Mutational analysis of a nanobody designed against ribonuclease VapC

The target is ribonuclease VapC from Actinomycetes.

Target sequence: MPGSLIYLDSSVALRTLLDVPERERLRAWIDRTPHVLSSRLLRTEVIRVLRREGRSPAEAAPLLDRVGLLEIGQETFTVAESIERHVRTLGALHLASALLIGEPVTVATHDTAMAEVARHLGLAVIDPVVGDT

Starting nanobody sequence: EVQLVESGGGVVQPGGSLRLSCAASGFTISTFAMSWVRQAPGKGPEWVSAIIARINKTYYADSVKGRFTISRDNSKNTLYLQMNSLRPEDTALYYCAKDLPPINGKWLGISSQGTLVTVSS

The two are predicted to dock like this:
């Protein structure tokens, strides 16, 4: 039976790339996690942060090669627009993408606003930055 | 093995109704998100409707809202699309799908056959 798939947002993903204390632990966690998904938005978010930090976009490759990137379509926008709780637009698109995955999924995020809305929507949530198991 | 088998297509006049069925095997639809996608001749795939079972919510493309209803029967492991007030532009090959949105341009679980709906005067 399919177990939980992990849907990853940029709050966790960026911490595998930036100079933060948890970087190596989060890299190891992703490497041992069998099924990691996110939105195509993740690639754009990560690359824009790397450019802002004066770093090469190529540094995203080890992360992005591990993550299946879901395309954004009309269904994604329709679901995101229906989310009644307040969340930033990119967060709504991430949550819509997670909801549309055909298998049960756990949202991995360090964004407390996104986590609250995800739980309200009935998604399981973990925060790997703080060591949730 | 995961399989999705569509049925219920046919030829109808404008204003008519059809009910499509999608029998699922190899997984239980009651915990999954499921969708209907259609492809008109000479066009790319177009998402039609989704049901997200774990929150019991349904969603529709603007082009079909108020005319189409997605539903499921968990005891038969079957997804349905009730299509009312059909229009010629609804003519397409209809597929059910698991795992939306697509990964790398591919809908996982889409049957290669689908079920054809033709709406013609």
């Amino acid at each position: 039976m399919p177990g939980s798939l992990i849907y990853l947002d940029s709050s966790v993903a960026l911490r595998t790339l930036l100079d933060v204390p948890e970087r190596e632990r989060l890299r190891a966690w992703i490497d041992r996690t069998p099924h990691v998904l996110s939105s195509r938005l993740l690639r754009t978010e990560v690359i824009r942060v790397l450019r802002r930090e004066g770093r090469s976009p190529a540094e995203a490759a080890p992360l992005l090669d591990r993550v299946g990137l879901l395309e954004i379509g009309q269904e994604t926008f329709t679901v995101a627009e229906s989310i009644e709780r307040h969340v930033r637009t990119l967060g709504a698109l991430h949550l819509a993408s997670a909801l549309l995955i055909g298998e049960p999924v756990t949202v991995a995020t360090h964004d407390t606003a996104m986590a609250e809305v995800a739980r309200h929507l009935g998604l399981a949530v973990i925060d790997p930055v703080v060591g949730d198991t | 093995e995961v399989q999705l088998v569509e049925s219920g297509g046919g030829v109808v006049q404008p204003g008519g109704s059809l009910r499509l069925s999608c029998a699922a095997s190899g997984f239980t639809i009651s915990t999954f998100a499921m969708s209907w996608v259609r492809q008109a001749p000479g066009k790319g795939p177009e998402w039609v409707s989704a049901i997200i079972a774990r929150i019991n919510k349904t969603y529709y493309a603007d082009s079909v809202k108020g005319r189409f209803t997605i539903s499921r029967d968990n005891s038969k492991n079957t997804l349905y699309l009730q299509m009312n007030s059909l229009r010629p532009e609804d003519t397409a090959l209809y597929y059910c799908a698991k795992d939306l949105p697509p990964i790398n341009g591919k809908w996982l679980g889409i049957s290669s056959q689908g079920t054809l709906v033709t709406v013609s005067s």

Every structure and binding outcome described here is a computational prediction, not a measurement.

With I52Y, the binder is predicted to hold the target far more loosely than the starting design, which serves as the first reference. Binder I52 lies against a hydrophobic patch formed by target V79, L99 and L100. The mutant cannot be placed reliably on the target, so its contacts are unknown, but a tyrosine ring may be too bulky for a space that suits isoleucine. I52 is retained.

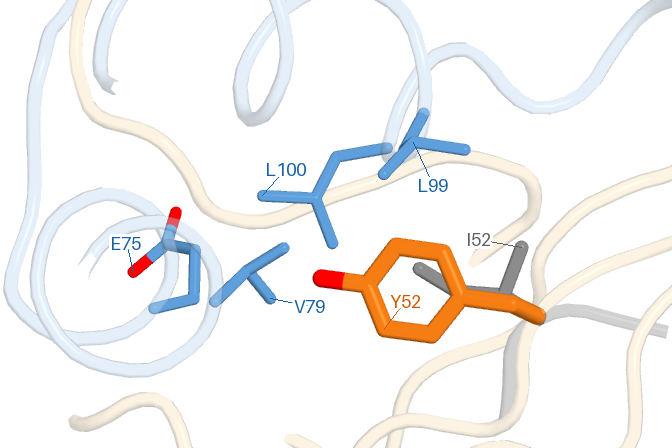
I52Y overlaid on the reference pose, with the old side chain in gray, the new one in orange and target E75, V79, L99 and L100 in blue. In every panel, a dashed line is a polar contact in that particular model; the text follows the consensus of the predictions, so the two can differ.

The predicted effect of L100R+P101V on binding is unfavorable. Binder L100 makes a backbone hydrogen bond with target L100, whereas R100 forms a salt bridge with target E75. Binder P101 touches target L70, E71 and L100, of which V101 keeps only L70. Further along the loop, binder P102 loses its backbone hydrogen bond with target E71, and binder I103 leaves target L70. The new charge pair apparently does not make up for a disturbed loop, although neither mutation can be blamed individually. Both are discarded.

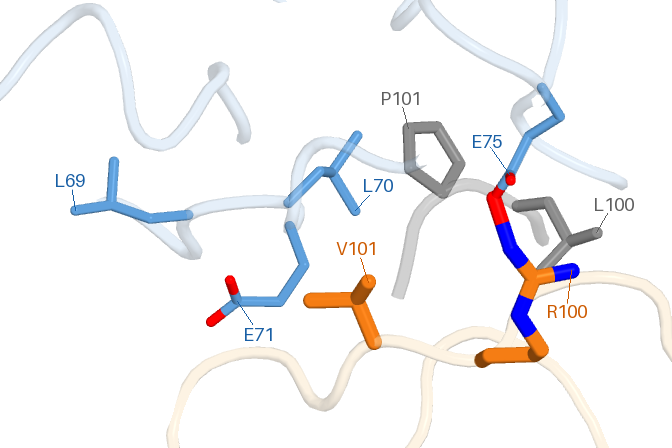
L100R+P101V, with the reference binder overlaid on the new pose, beside target L69, L70, E71 and E75.

Modeling suggests that I55E+Y59H greatly loosens binding relative to the reference. Beforehand, binder I55 rests on target L99, and binder Y59 on target T78 and V79; the mutant yields no dependable pose. Both mutations bring more polar side chains to largely nonpolar contacts, and either could be costly. The reference is unchanged.

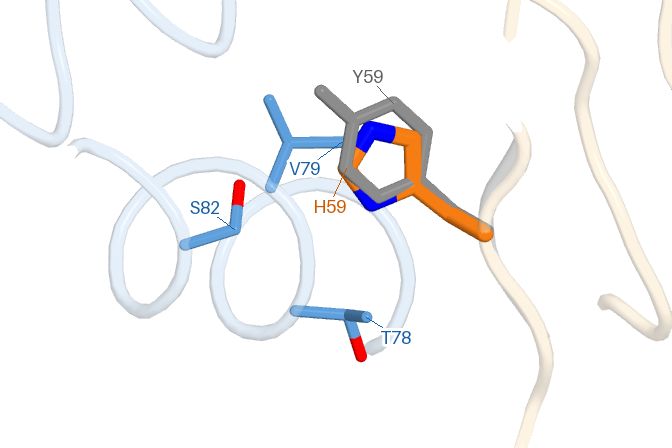
Y59H from the double mutant, overlaid on the reference pose beside target T78, V79 and S82.

With Y59F, the binder is predicted to bind more tightly. Binder F59 keeps the contacts of tyrosine with target T78 and V79 and also reaches S82. Elsewhere, binder R54 gains packing and a hydrogen bond to the backbone at target G122, and binder K57 forms a salt bridge with target E84. Since only a hydroxyl is removed, a plausible reading is that a wholly nonpolar ring settles better against this helix and brings its neighbors into reach of the target. This mutant becomes the reference.

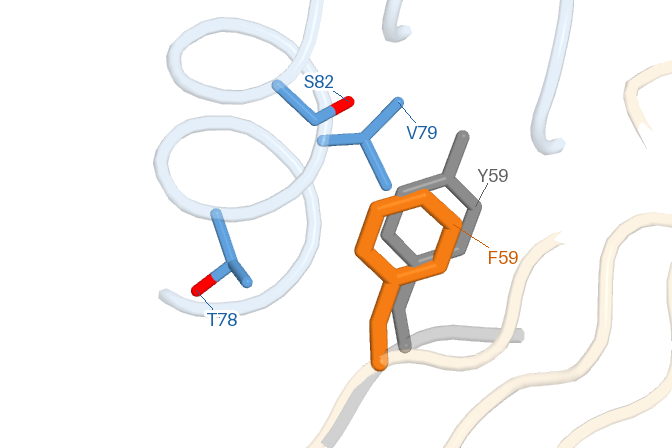
Y59F beside target T78, V79 and S82.

The computed effect of P101K is strongly unfavorable for binding. In the current reference, binder P101 contacts target L70 and L100. K101 keeps the first of these and loses the second, while lying along target E71 and E75, with a hydrogen bond to the E71 backbone and a salt bridge to E75. Binder I103 also gains target L37, but the links from binder R54 to target G122 and from binder K57 to target E84 disappear. Proline restricts backbone motion, and the loop shape it supports may be worth more than the added polar contacts. P101 stays.

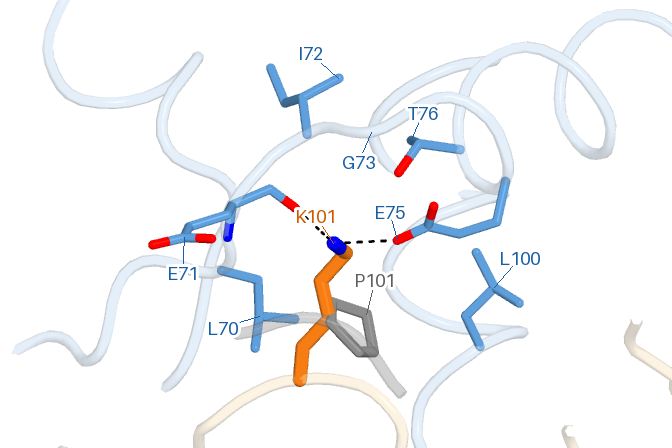
P101K beside target residues including L70, E71, E75 and L100.

The modeled complex suggests that F32S+D99T tightens binding compared with the reference. Binder F32 covers target G102, E103 and P104, whereas S32 only grazes G102. Binder D99 places a negative charge near the likewise negative target E103; the neutral T99 instead rests on target L100 and makes a backbone hydrogen bond with target G102. Binder R54 gains packing against target L99 and loses it against G122. Relief of charge repulsion is a reasonable explanation, but the two contributions are not separated. Both mutations join Y59F in the new reference.

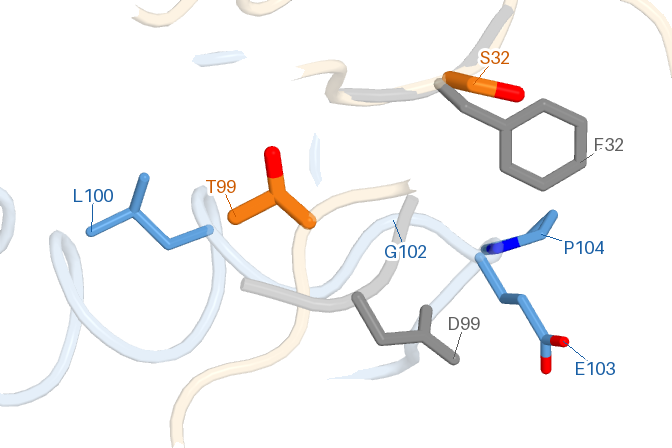
F32S+D99T beside target L100, G102, E103 and P104.

With R54F+F59L, the binder is expected to bind far more loosely. In the reference, binder R54 lies against target L99 and L123, and binder F59 spans target T78, V79 and S82. No trustworthy pose emerges for the mutant. The cause could be the loss of arginine's charge and hydrogen-bond donors, the loss of the flat ring at position 59, or both. Neither mutation is kept.

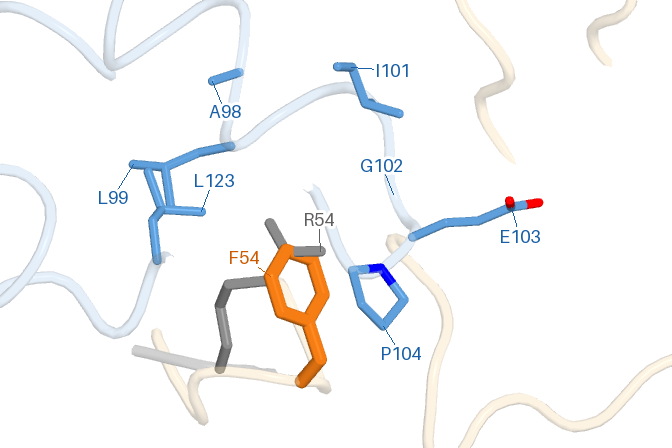
R54F from the double mutant, beside target residues including A98, L99, E103 and L123.

The predicted effect of F59H is strongly unfavorable. Binder H59 still touches target T78 and V79 but no longer reaches S82, and binder R54 loses contact with target L99. Histidine is smaller and more polar than phenylalanine. Taken with the earlier tyrosine, this implies that aromaticity alone is insufficient and that the helix prefers a nonpolar ring. F59 is retained.

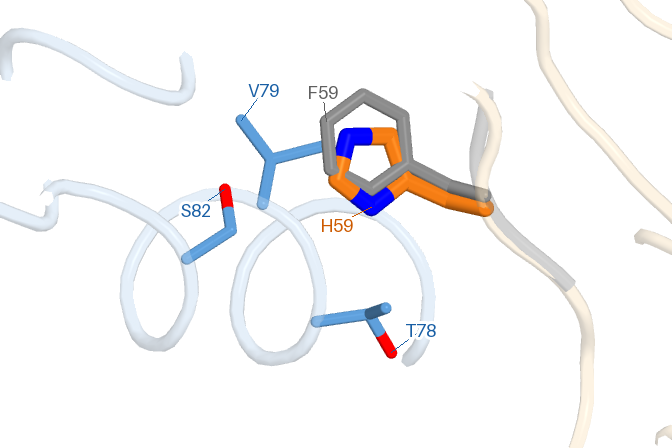
F59H beside target T78, V79 and S82.

The model indicates that P102I loosens binding relative to the reference. Binder P102 sits against target E71 and shares a backbone hydrogen bond with it, whereas I102 only brushes target L37 and L69. Contacts of binder P101 with target L70 and of binder R54 with target L99 are also lost. Proline probably holds the main chain in position to pair with the target, a job that a larger hydrophobic side chain does not take over. The reference stands.

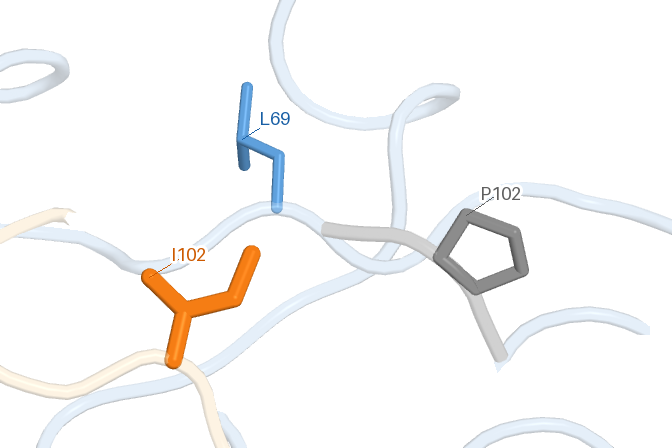
P102I, with the reference binder overlaid on the new pose, beside target L69.

The I55A+N104L mutant is predicted to bind much more loosely. In the reference, binder I55 contacts target L99 and L121, and binder N104 makes a backbone hydrogen bond with target L69. The placement of the mutant is too uncertain to interpret. Alanine would likely leave a gap beside the two leucines, and leucine at position 104 might change the conformation of its loop, but these effects cannot be told apart. The pair is dropped.

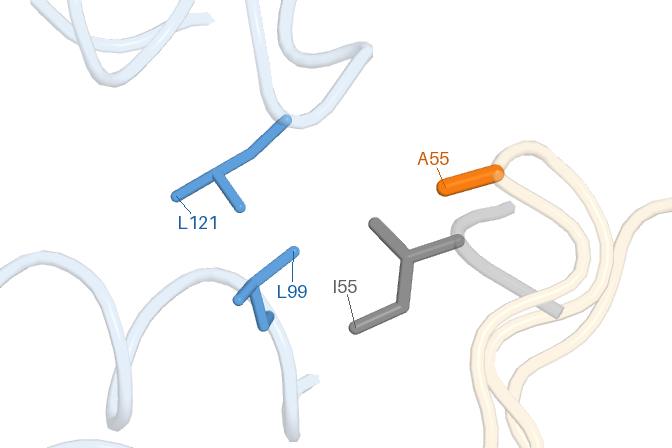
I55A from the double mutant, beside target L99 and L121.

For N104F+G105E, the computed effect on binding is unfavorable. The backbones of binder N104 and G105 form hydrogen bonds with target L69 and E71, respectively. In the mutant, F104 merely skims target L5 and E105 has no persistent partner. Binder P102 gains contact with target G68 and L70 while binder P101 loses L70, suggesting a shifted loop. Glycine may allow a turn that glutamate disfavors, and an acid near target E71 may be repelled, though F104 could also be responsible. Neither mutation is carried forward.

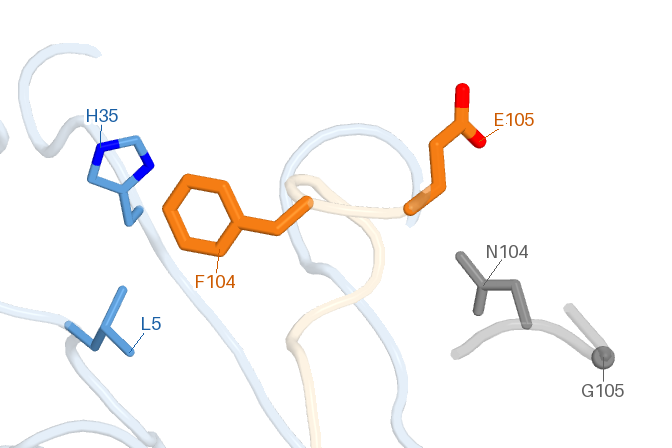
N104F+G105E, with the reference binder overlaid on the new pose, beside target L5 and H35.

The modeled complex suggests that S32Y+P102I loosens binding greatly. Where binder S32 scarcely meets target G102, Y32 covers target G102, E103 and P104, as the original phenylalanine does. Binder I102 again lacks the backbone hydrogen bond with target E71 and makes only glancing contact with target L70 and E71. P102I alone costs less on the same reference, so tyrosine appears to add a penalty in this combination, for reasons its contacts do not reveal. The reference is kept.

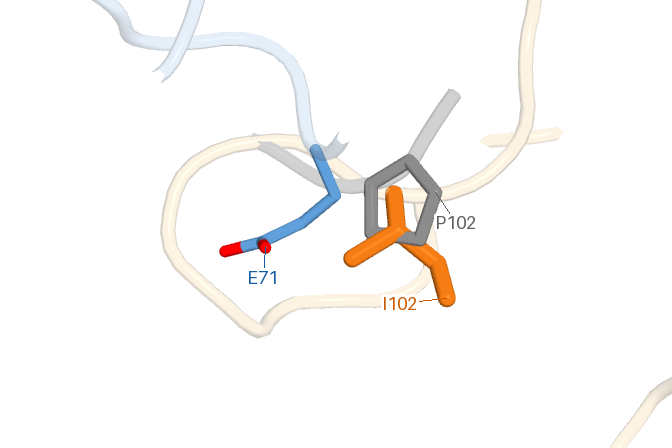
P102I from the double mutant, beside target E71.

With R54E, the binder is predicted to hold the target far more loosely. Binder R54 rests on target L99 and L123, whereas the shorter E54 hardly reaches target G122 and L123. Target G102 also loses its contact with binder K98 and its backbone hydrogen bond with binder T99. Arginine can donate hydrogen bonds to backbone carbonyls, while glutamate cannot and may be repelled by target E103, which could unsettle this side of the interface. R54 stays.

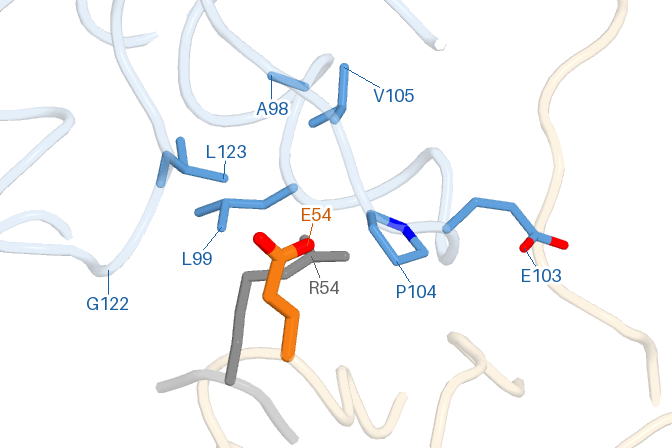
R54E beside target residues including L99, E103, G122 and L123.

The computed effect of A33S is strongly unfavorable. Binder A33 lightly touches target L99, L100, I101 and G102. S33 forms a hydrogen bond to the backbone of target L99, but binder R54 loses target L99 and binder P101 loses target L70. There may be too little room for even one extra hydroxyl, or the new bond may not repay the cost of removing that group from water. A33 is retained.

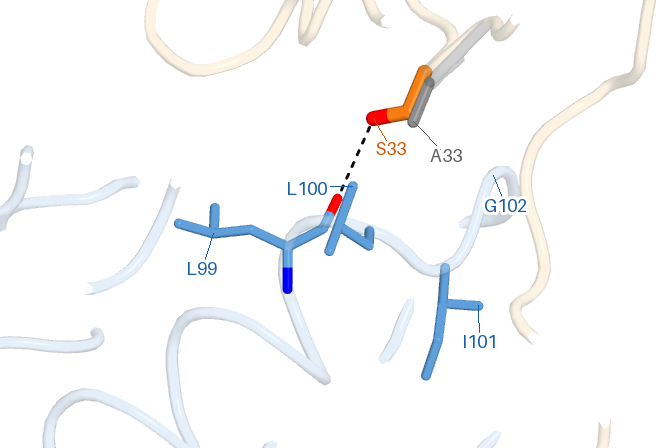
A33S beside target L99, L100, I101 and G102.

Modeling suggests that I55Q loosens binding compared with the reference. Binder I55 contacts both target L99 and L121, whereas Q55 keeps only L99. Binder R54 gains a hydrogen bond to the backbone of target A98, apparently without compensating. A branched hydrocarbon seems to suit the two leucines better than a polar amide, and the mutation is discarded.

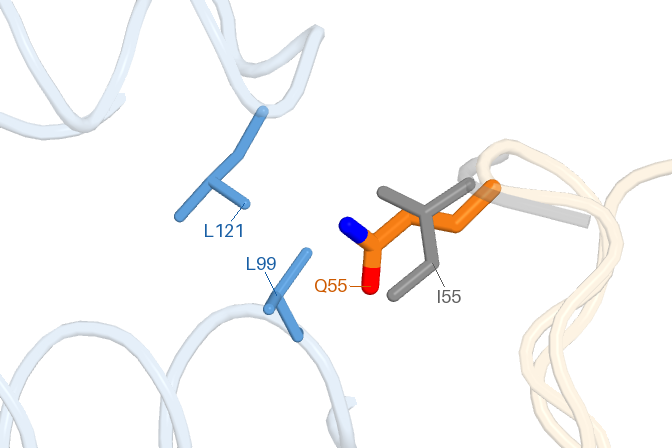
I55Q beside target L99 and L121.

With T99Y, the binder is predicted to bind more tightly. Binder Y99 preserves threonine's contact with target L100 and its backbone hydrogen bond with target G102, and adds both packing and a hydrogen bond with target E75. New hydrogen bonds also join binder K57 to the backbone of target S82, and the backbone of binder D62 to target Q74, while binder L100 meets target L70. Tyrosine likely fits because its ring covers a nonpolar surface and its hydroxyl can reach an acid at the edge. This mutant becomes the reference.

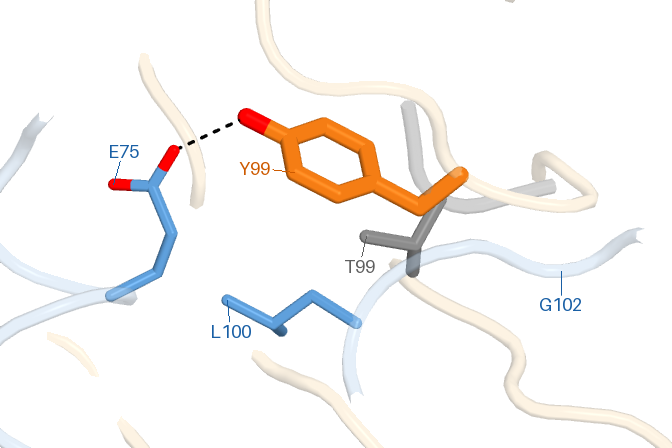
T99Y beside target E75, L100 and G102.

This last reference is the best design overall. It differs from the start by F32S+Y59F+D99Y, has a confidently modeled interface and is predicted to bind far more tightly.

Final nanobody sequence: EVQLVESGGGVVQPGGSLRLSCAASGFTISTSAMSWVRQAPGKGPEWVSAIIARINKTFYADSVKGRFTISRDNSKNTLYLQMNSLRPEDTALYYCAKYLPPINGKWLGISSQGTLVTVSS

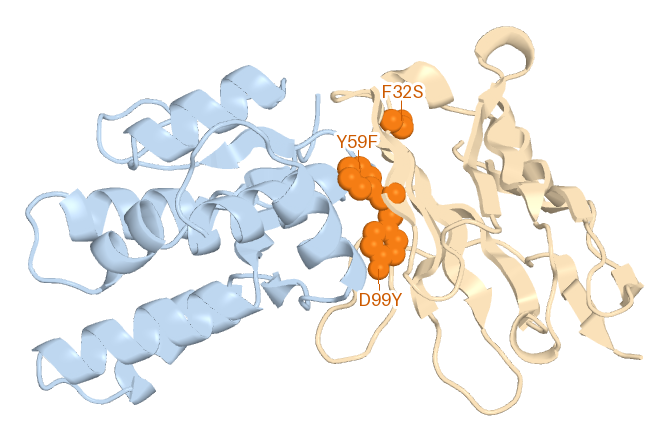
The whole final complex, with the target in pale blue, the binder in pale orange and the side chains that differ from the start as orange spheres.

The predictions favor a binder that covers the target's helical surface with well-fitted nonpolar side chains: I52 against target V79, L99 and L100, I55 against target L99 and L121, and F59 against target T78, V79 and S82, with a small alanine at binder position 33. Around this center they favor arginine at binder position 54, lysines at 57 and 98 opposite target E84 and E103, and an uncharged residue at binder position 99, where tyrosine is the best of those tried. Binder position 32 does not need a ring. Along target G68 to E71, the favored designs retain binder L100 to G105, including both prolines and the backbone hydrogen bonds to target E71. The predictions disfavor a bulky ring at binder position 52, more polar residues at 33, 55 or 59, an acid at 54 and probably at 99, and replacement of either proline. A new hydrogen bond or salt bridge is not enough to improve predicted binding when the surrounding fit suffers.